# A nanobody against a lipocalin-like domain

Our target is a lipocalin-like domain-containing protein from Bacteroidota.

Target sequence: MKNLFIALLTITFFITACSKEKKTLKNIAGQWNVTSSTVHLSSGSTTDLLGQNNIIMDFQSCESGSTCNVYTNTTIASTSTTNIDTSTYIVSENSGATTGFIITINDTTQYGISTLTSSEMTLTNPVGESQSGGAVAAGAGTDMTIITLAKL

Starting nanobody, numbered sequentially along the chain: QVQLVESGGGSVQPGESLRLSCQASGRISIIVYMAWYRQAPGKQRELVARITSDGDTDYGDSAWGRFTISRDNTRNTVYLQMTSLNVEDTAVYYCNGAFVDSEYPIPPKNYWGRGTQVTVSS

A model of the two together, with the target as the first chain:
């Protein structure tokens, strides 16, 4: 009886964790339009990084613990010229991010996922300060980039 | 990674001119903009001038009419021509820019130089 209860609780935890990670990966996969990209300076000022340019990110479907491709299509407004870059991404658990997940791109840069639905995503760099804009939580190099995306 | 390196700072007397330059190096697919900011002692960092990839310029209030930003696209270099300098222009001048780099995760990424000191004193 006692050992059966412990085993049942352990199985429930594993099922819940797997389901949340699978749902997160399912929501991330697909094409996203970058709707804003801003840096929040430690002084309180903000700077628009996006301008009039159009950026579409195409996250390939990905399994838990796998490294997958993301294609970034940048169109420069003044020339209508498109540049396509290929990067890798992996999603992993991180308690510093509001959703509990981060995206690591090219094995080097981590973004905290602060919101994620089937249609909206918000990313922060550095990881961790998603709700307050990050200015208070950051140490040296306190600037924080906040990126909003909408599913296409 | 993109690196921004400033040069041309120094000490001058009021009324004199200086030309700052900043060269961007590294894996750059697209330059979205380059800019100059400055920070005087006890003040917040402020925009001096910005130039976009298509040549549009924007100037901070302190620079209007006296400073000119320009760009050499072949060298990924931005310049700040400063004229009629006064004591209140004394600050560290920082190069800034937003760049698209295929190695970089969600473009564009914002970069800062280490700064160059400009001192105006008699």
């Amino acid at each position: 009886m006692k050992n059966l209860f412990i085993a049942l609780l352990t199985i429930t935890f594993f099922i819940t964790a797997c389901s949340k990670e699978k749902k997160t990966l399912k929501n991330i996969a697909g094409q996203w339009n970058v709707t804003s990209s801003t840096v929040h300076l430690s002084s309180g000022s903000t700077t628009d990084l996006l301008g009039q340019n159009n950026i579409i990110m195409d996250f390939q479907s990905c399994e838990s613990g796998s490294t997958c491709n993301v294609y970034t299509n940048t169109t420069i407004a003044s020339t209508s010229t498109t540049n396509i870059d290929t990067s890798t991404y992996i999603v992993s658990e991180n308690s510093g991010a509001t959703t509990g997940f981060i995206i690591t791109i090219n094995d080097t840069t981590q973004y905290g996922i602060s919101t994620l639905t089937s249609s909206e995503m918000t990313l922060t760099n550095p990881v961790g300060e998603s709700q307050s804009g990050g200015a208070v939580a950051a140490g040296a190099g306190t600037d924080m980039t906040i990126i909003t995306l909408a599913k296409l | 990674q993109v690196q921004l390196v400033e040069s041309g700072g120094g000490s001058v007397q009021p009324g004199e001119s200086l030309r700052l330059s900043c060269q961007a190096s590294g894996r750059i697919s697209i330059i979205v903009y380059m800019a100059w900011y400055r920070q005087a002692p006890g003040k917040q960092r402020e925009l001096v001038a910005r130039i976009t990839s298509d040549g549009d310029t924007d100037y901070g209030d302190s620079a209007w009419g006296r400073f000119t930003i320009s760009r050499d696209n072949t060298r990924n270099t931005v310049y700040l021509q400063m004229t009629s300098l006064n004591v209140e222009d004394t600050a560290v001048y920082y190069c800034n820019g937003a760049f698209v780099d295929s190695e970089y995760p969600i473009p564009p990424k914002n970069y800062w130089g280490r700064g160059t000191q400009v001192t105006v004193s008699s």

Every structure and outcome here comes from comparing computed predictions, and none is measured.

## The CDR loops

We begin with Y33F in CDR1 and Y104N in CDR3, and predicted binding to the target is preserved. The first mutation removes a hydroxyl, and the second trades an aromatic ring for a small amide. Neither the starting nanobody nor this variant can be placed reliably on the target, so we have no contacts to compare. We keep the starting design.

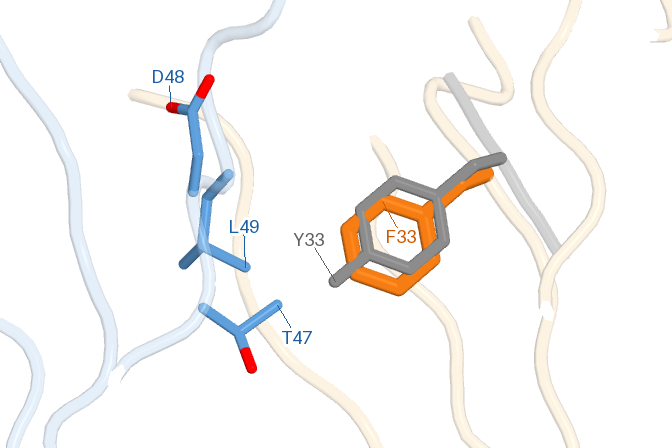
Y33F is shown with target T47, D48 and L49, with the old side chain in gray, the new one in orange and the target's residues in blue. Only one of the repeated predictions is pictured each time, with dashes for its possible hydrogen bonds; a bond that most other predictions lack is treated as absent in the text.

Given S53R in CDR2 and S102R in CDR3, the next variant is expected to fall short of the best design so far. Two small serines become long, positively charged arginines. Without a trustworthy picture of the complex, we cannot say whether bulk or charge matters.

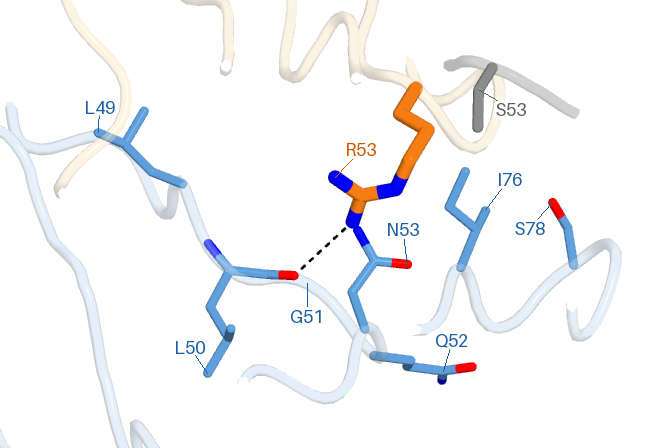
S53R appears with target L49 through N53, I76 and S78.

The S29G variant, modelled in complex with the target, is seemingly a weaker binder. Glycine removes a hydroxyl from CDR1 and frees its backbone. A looser loop may cost more to order, though no dependable contacts support that guess.

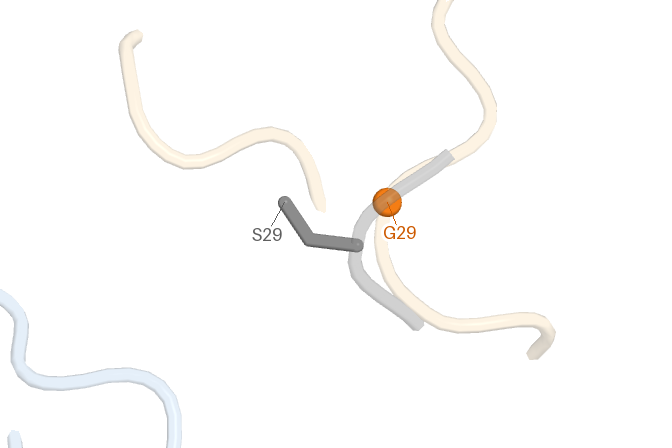
S29G is shown with the old binder laid onto the new pose and no target residue close enough to draw.

For the variant with R50Y in CDR2 and P108I in CDR3, the predicted affinity declines. It gives up a positive charge and a proline's backbone constraint together. Its position on the target is uncertain, and we cannot separate the two effects.

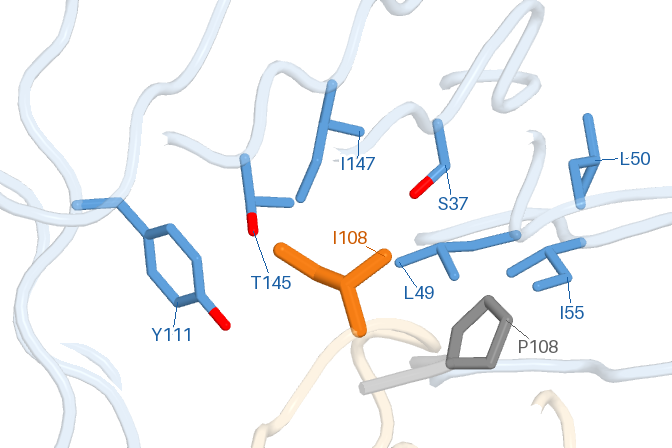
P108I is drawn among target residues including L49, I55, Y111 and I147.

Now we pair S102R with Y104N, both in CDR3, and predicted binding is essentially unchanged. This time the nanobody does settle into a credible position. Its R102 grazes target D85 and N106, while its N104 rests against target T109 and hydrogen bonds to it. These are reasonable polar pairings, but they bring no computed advantage, so the starting design stays.

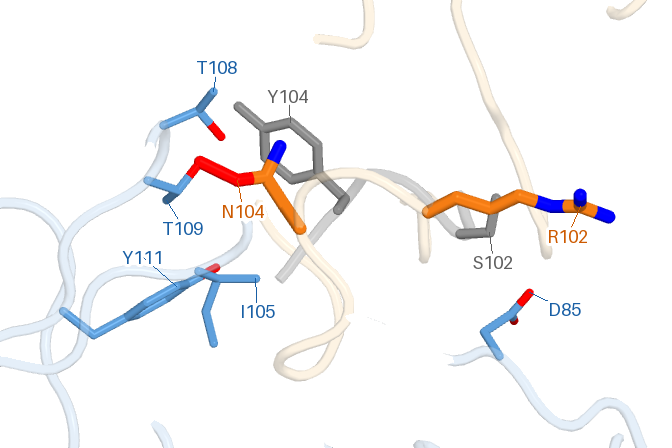
Y104N and S102R appear with target D85, I105, T108, T109 and Y111.

Given Y33H in CDR1 and P108R in CDR3, we expect weaker binding than from the best design so far. Histidine offers a smaller, more polar ring, and arginine puts a flexible, charged chain where proline was. Both variants that replace P108 thus fare worse, which hints that the proline is useful. Each carries a second mutation, however, and neither yields reliable contacts.

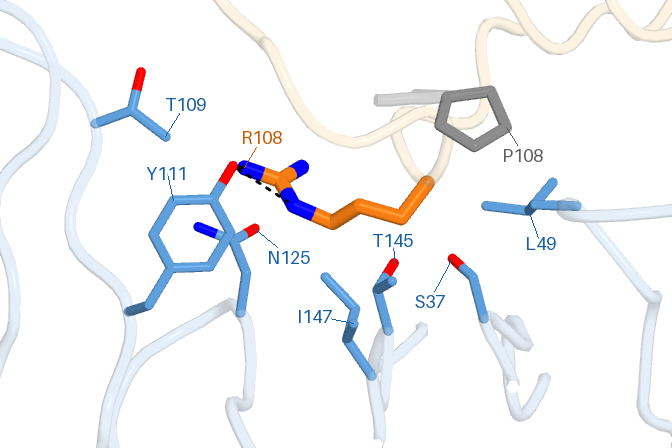
P108R is shown with target residues including L49, T109, Y111 and I147.

The V32Y variant, modelled with the target, appears to bind more weakly. A compact, branched side chain in CDR1 becomes a large aromatic one. Perhaps the position has little room, but the complex is too uncertain to show a clash.

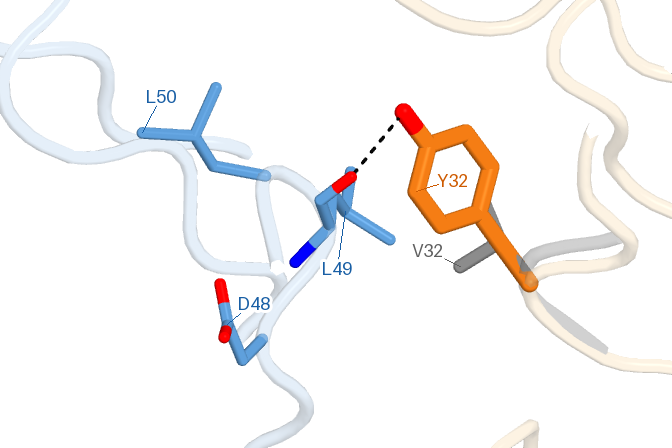
V32Y appears with target D48, L49 and L50, with the old binder laid onto the new pose.

With S29T in CDR1 and S102A in CDR3, the computed affinity holds steady. These are modest changes, adding a methyl group at one site and removing a hydroxyl at the other. No clear binding arrangement emerges, and we still work from the starting design.

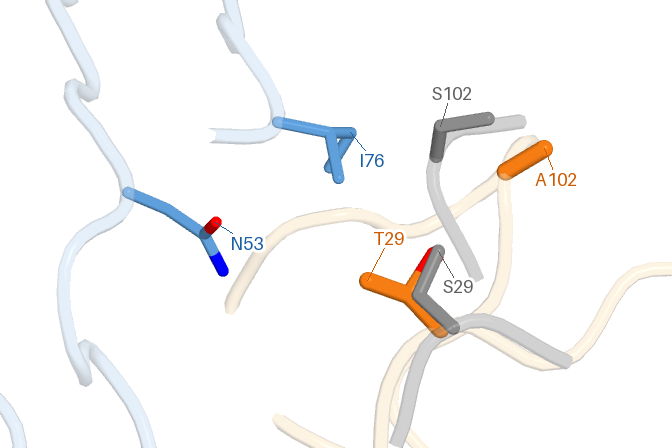
S29T and S102A are drawn with target N53 and I76, with the old binder overlaid on the new pose.

## CDR1 and the central stretch of CDR3

Under I30L and Y33F, both in CDR1, predicted binding to the target is improved. Where the starting design has no settled placement, we now see binder L30 lying against target N53 and I76, and binder F33 against target T47 and L49.

Leucine branches farther from the backbone than isoleucine, which may fit better beside target I76, and a phenyl ring suits the nonpolar side chain of target L49. It is tempting to credit I30L, because Y33F brought no gain earlier. But Y33F was then paired with Y104N, so neither mutation is isolated. We carry both forward in the best design so far.

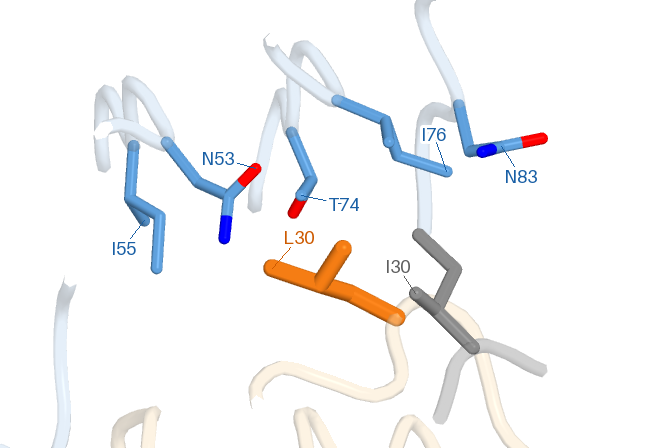
I30L is shown with target N53, I55, T74, I76 and N83.

Given I106K and P107S in CDR3, the variant is expected to fall far short of that design in binding. Before the change, binder I106 nestles among target M57, I105, Y111 and I147, with a backbone hydrogen bond to Y111. Binder P107 leans on target I55 and T72.

Afterward, the nanobody can no longer be placed with confidence. A plausible reading is that adding a charge at this largely hydrophobic patch while also loosening the backbone is more than the loop can accommodate. We discard the pair.

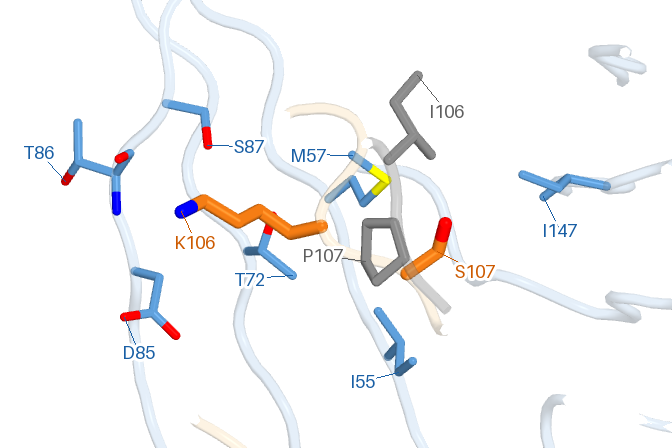
The I106K and P107S variant is laid onto the earlier design's pose, with target residues including I55, M57, T72 and I147.

The variant with L30K in CDR1 and K109R in CDR3 is, as modelled, seemingly a weaker binder. In the best design so far, L30 contacts target N53 and I76, whereas K109 has no lasting partner. Putting a charge beside target I76 looks more disruptive than exchanging one positive residue for another. That remains an inference, since the mutations come together and the variant's placement is unresolved.

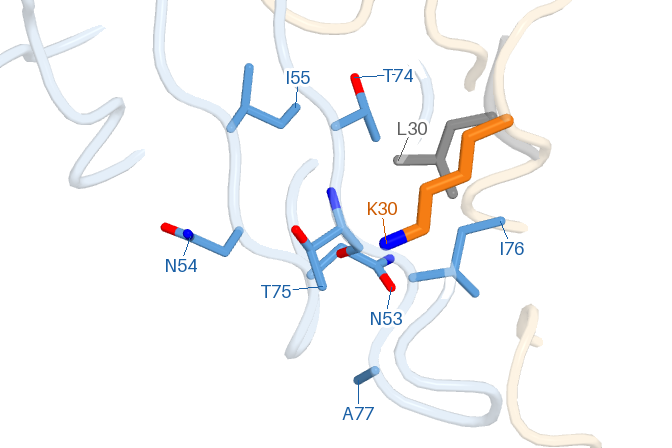
The L30K variant is overlaid on the earlier design's pose, with target residues including N53, I55, T74 and I76.

For the CDR3 variant with S102I and Y104N, the predicted affinity declines. Beforehand, binder S102 only brushes target D85, and binder Y104 only brushes target T108 and T109. Afterward, we have no dependable complex. Isoleucine is a poor partner for an aspartate, but such light contacts do not really explain the loss. We keep the design with I30L and Y33F.

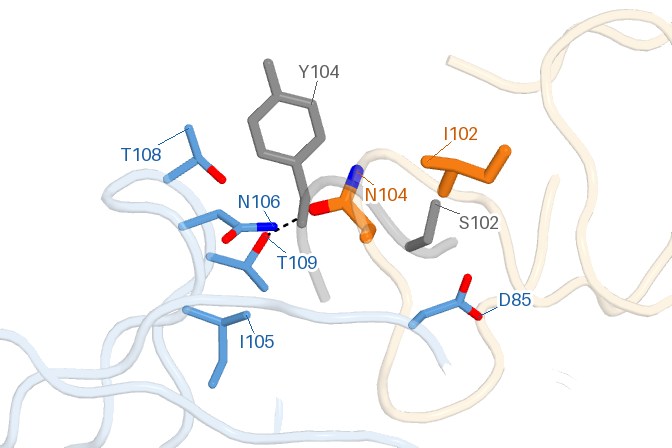
Y104N and S102I appear with target D85, I105, N106, T108 and T109.

Under S102R and I106K, again in CDR3, computed binding is improved. Binder R102 forms a salt bridge with target D85, which serine hardly reached. Binder K106 lies against target T109, in place of isoleucine's hydrophobic contacts and its backbone hydrogen bond to target Y111. Meanwhile the unchanged binder P105 gains contacts with target D85 and T86, plus a backbone hydrogen bond to target S87.

The loop seems to have found a different seat, and this shows how much context matters. S102R gave no predicted gain alongside Y104N, and I106K was part of a large predicted loss alongside P107S. Perhaps lysine is accommodated when P107 shapes the loop and R102 anchors it. We can credit only the pair, and both mutations join the best design so far.

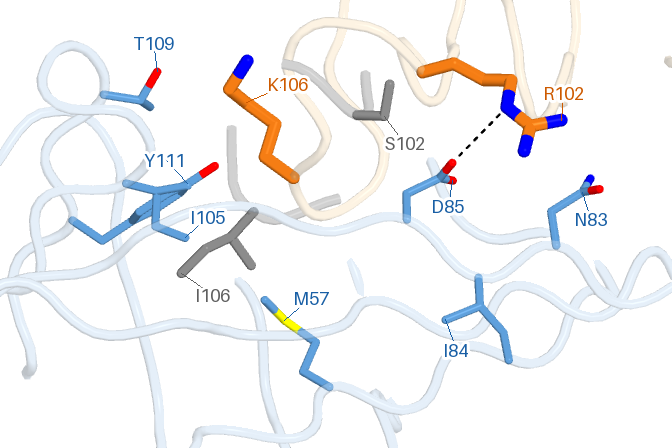
I106K and S102R are drawn with target residues including M57, D85, I105, T109 and Y111.

## The flanks of CDR3 and neighbouring CDR1

Given V32E in CDR1 and V100P in CDR3, the variant is expected to bind far less well than the best design so far. Binder V32 normally sits against target L49 and L50, while binder V100 makes glancing contact with target I55 and T74. The variant has no convincing placement.

Glutamate would bring a charge against two leucines, and proline could distort CDR3, so either may be responsible. Together with V32Y, this suggests that position 32 prefers something compact and nonpolar.

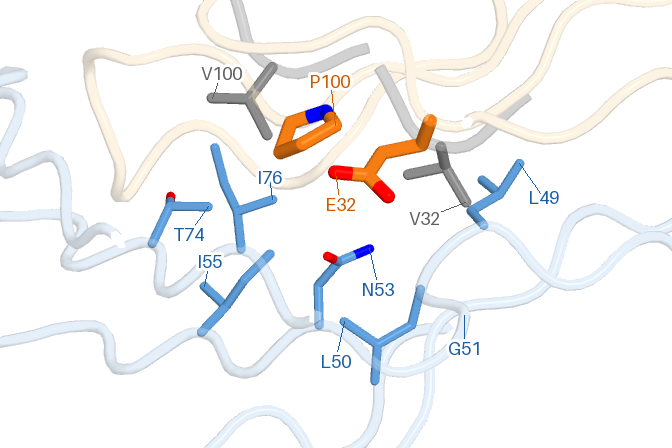
The V32E and V100P variant is laid onto the earlier design's pose, with target residues including L49, L50, I55 and T74.

The variant with A98R and N110F, at opposite ends of CDR3, is modelled as a much weaker binder. Before mutation, binder A98 touches target L49, and binder N110 touches target V39 and L49. Both replacements are much larger, and the nanobody loses its well-defined position. Crowding around target L49 is a reasonable explanation, possibly compounded by arginine's charge. We adopt neither mutation.

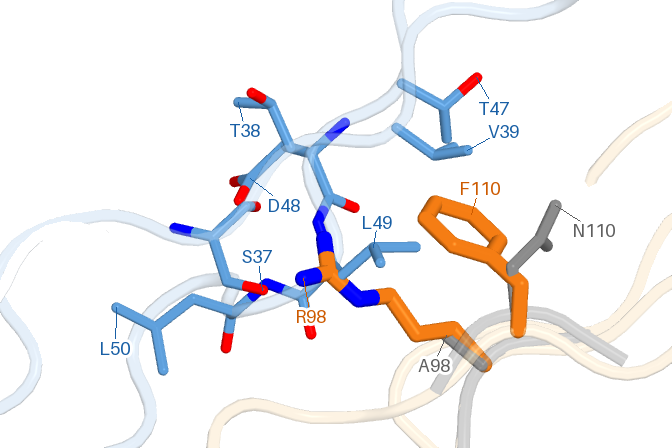
The N110F and A98R variant is overlaid on the earlier design's pose, with target residues including V39, T47 and L49.

For the K109D variant, in CDR3, the predicted affinity improves. The lysine has no persistent contact with the target, and the aspartate only skims target L49 and T145. Because this mutation comes alone, it earns the credit, but those faint contacts do not explain the gain. A shorter, negative side chain might help the loop hold its shape or improve the local balance of charge. We keep it.

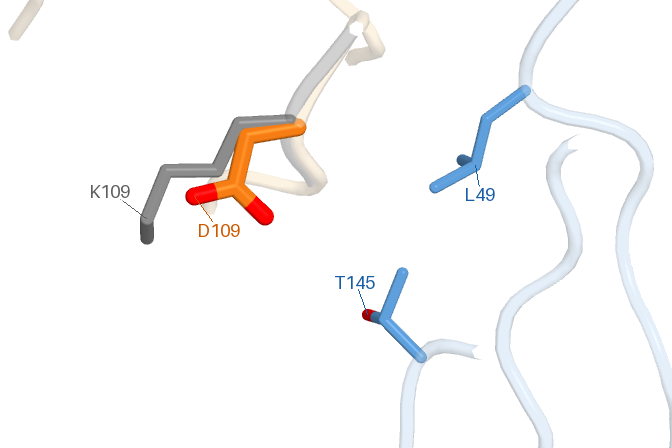
K109D is shown with target L49 and T145.

## The interface as a whole

The best design overall carries I30L, Y33F, S102R, I106K and K109D. It is predicted to bind far better than the starting nanobody, although confidence in its modelled interface is only moderate.

Final sequence: QVQLVESGGGSVQPGESLRLSCQASGRISLIVFMAWYRQAPGKQRELVARITSDGDTDYGDSAWGRFTISRDNTRNTVYLQMTSLNVEDTAVYYCNGAFVDREYPKPPDNYWGRGTQVTVSS

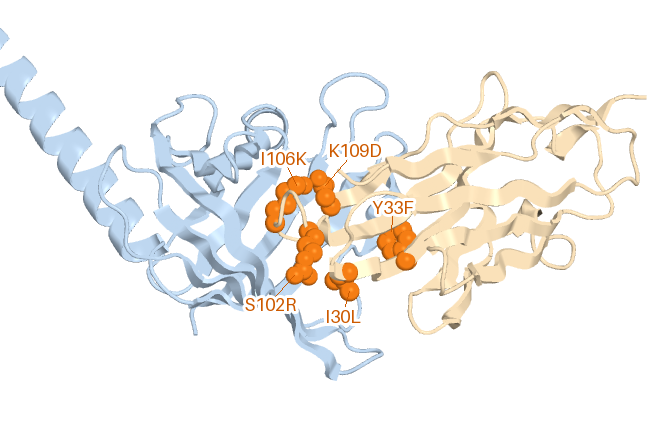
The whole final complex is shown with the target in pale blue, the binder in pale orange and the side chains that differ from the start as orange spheres.

So what does this target want? The predictions favor close, mostly nonpolar cover for target L49, supplied by binder V32, F33, A98, P108 and N110. That means a compact hydrophobic residue at 32, an aromatic ring at 33, proline at 108 and modest side chains at 98 and 110. Binder L30 provides an aliphatic partner for target N53, T74 and I76, and framework residues Y37 and Q44 extend the interface to target L41 and S43, respectively.

They also favor polar partners around target D85. Binder R102 supplies the salt bridge, while binder S29 hydrogen bonds to D85 and makes a backbone hydrogen bond to target N83. Further along CDR3, P105 makes backbone hydrogen bonds to target S87 and N106, and P107 covers target M57 and I147. Lysine at 106, against target I105 and T109, is favored only in the company of R102 and P107 among the variants tried. At 109, aspartate is preferred to lysine for reasons the contacts leave open.

The predictions argue against glycine at 29 and a bulky ring at 32. With less certainty, because these mutations come in pairs, they also discourage charge at 30 or 32, large side chains at 98 and 110, proline at 100, and loss of the prolines at 107 and 108.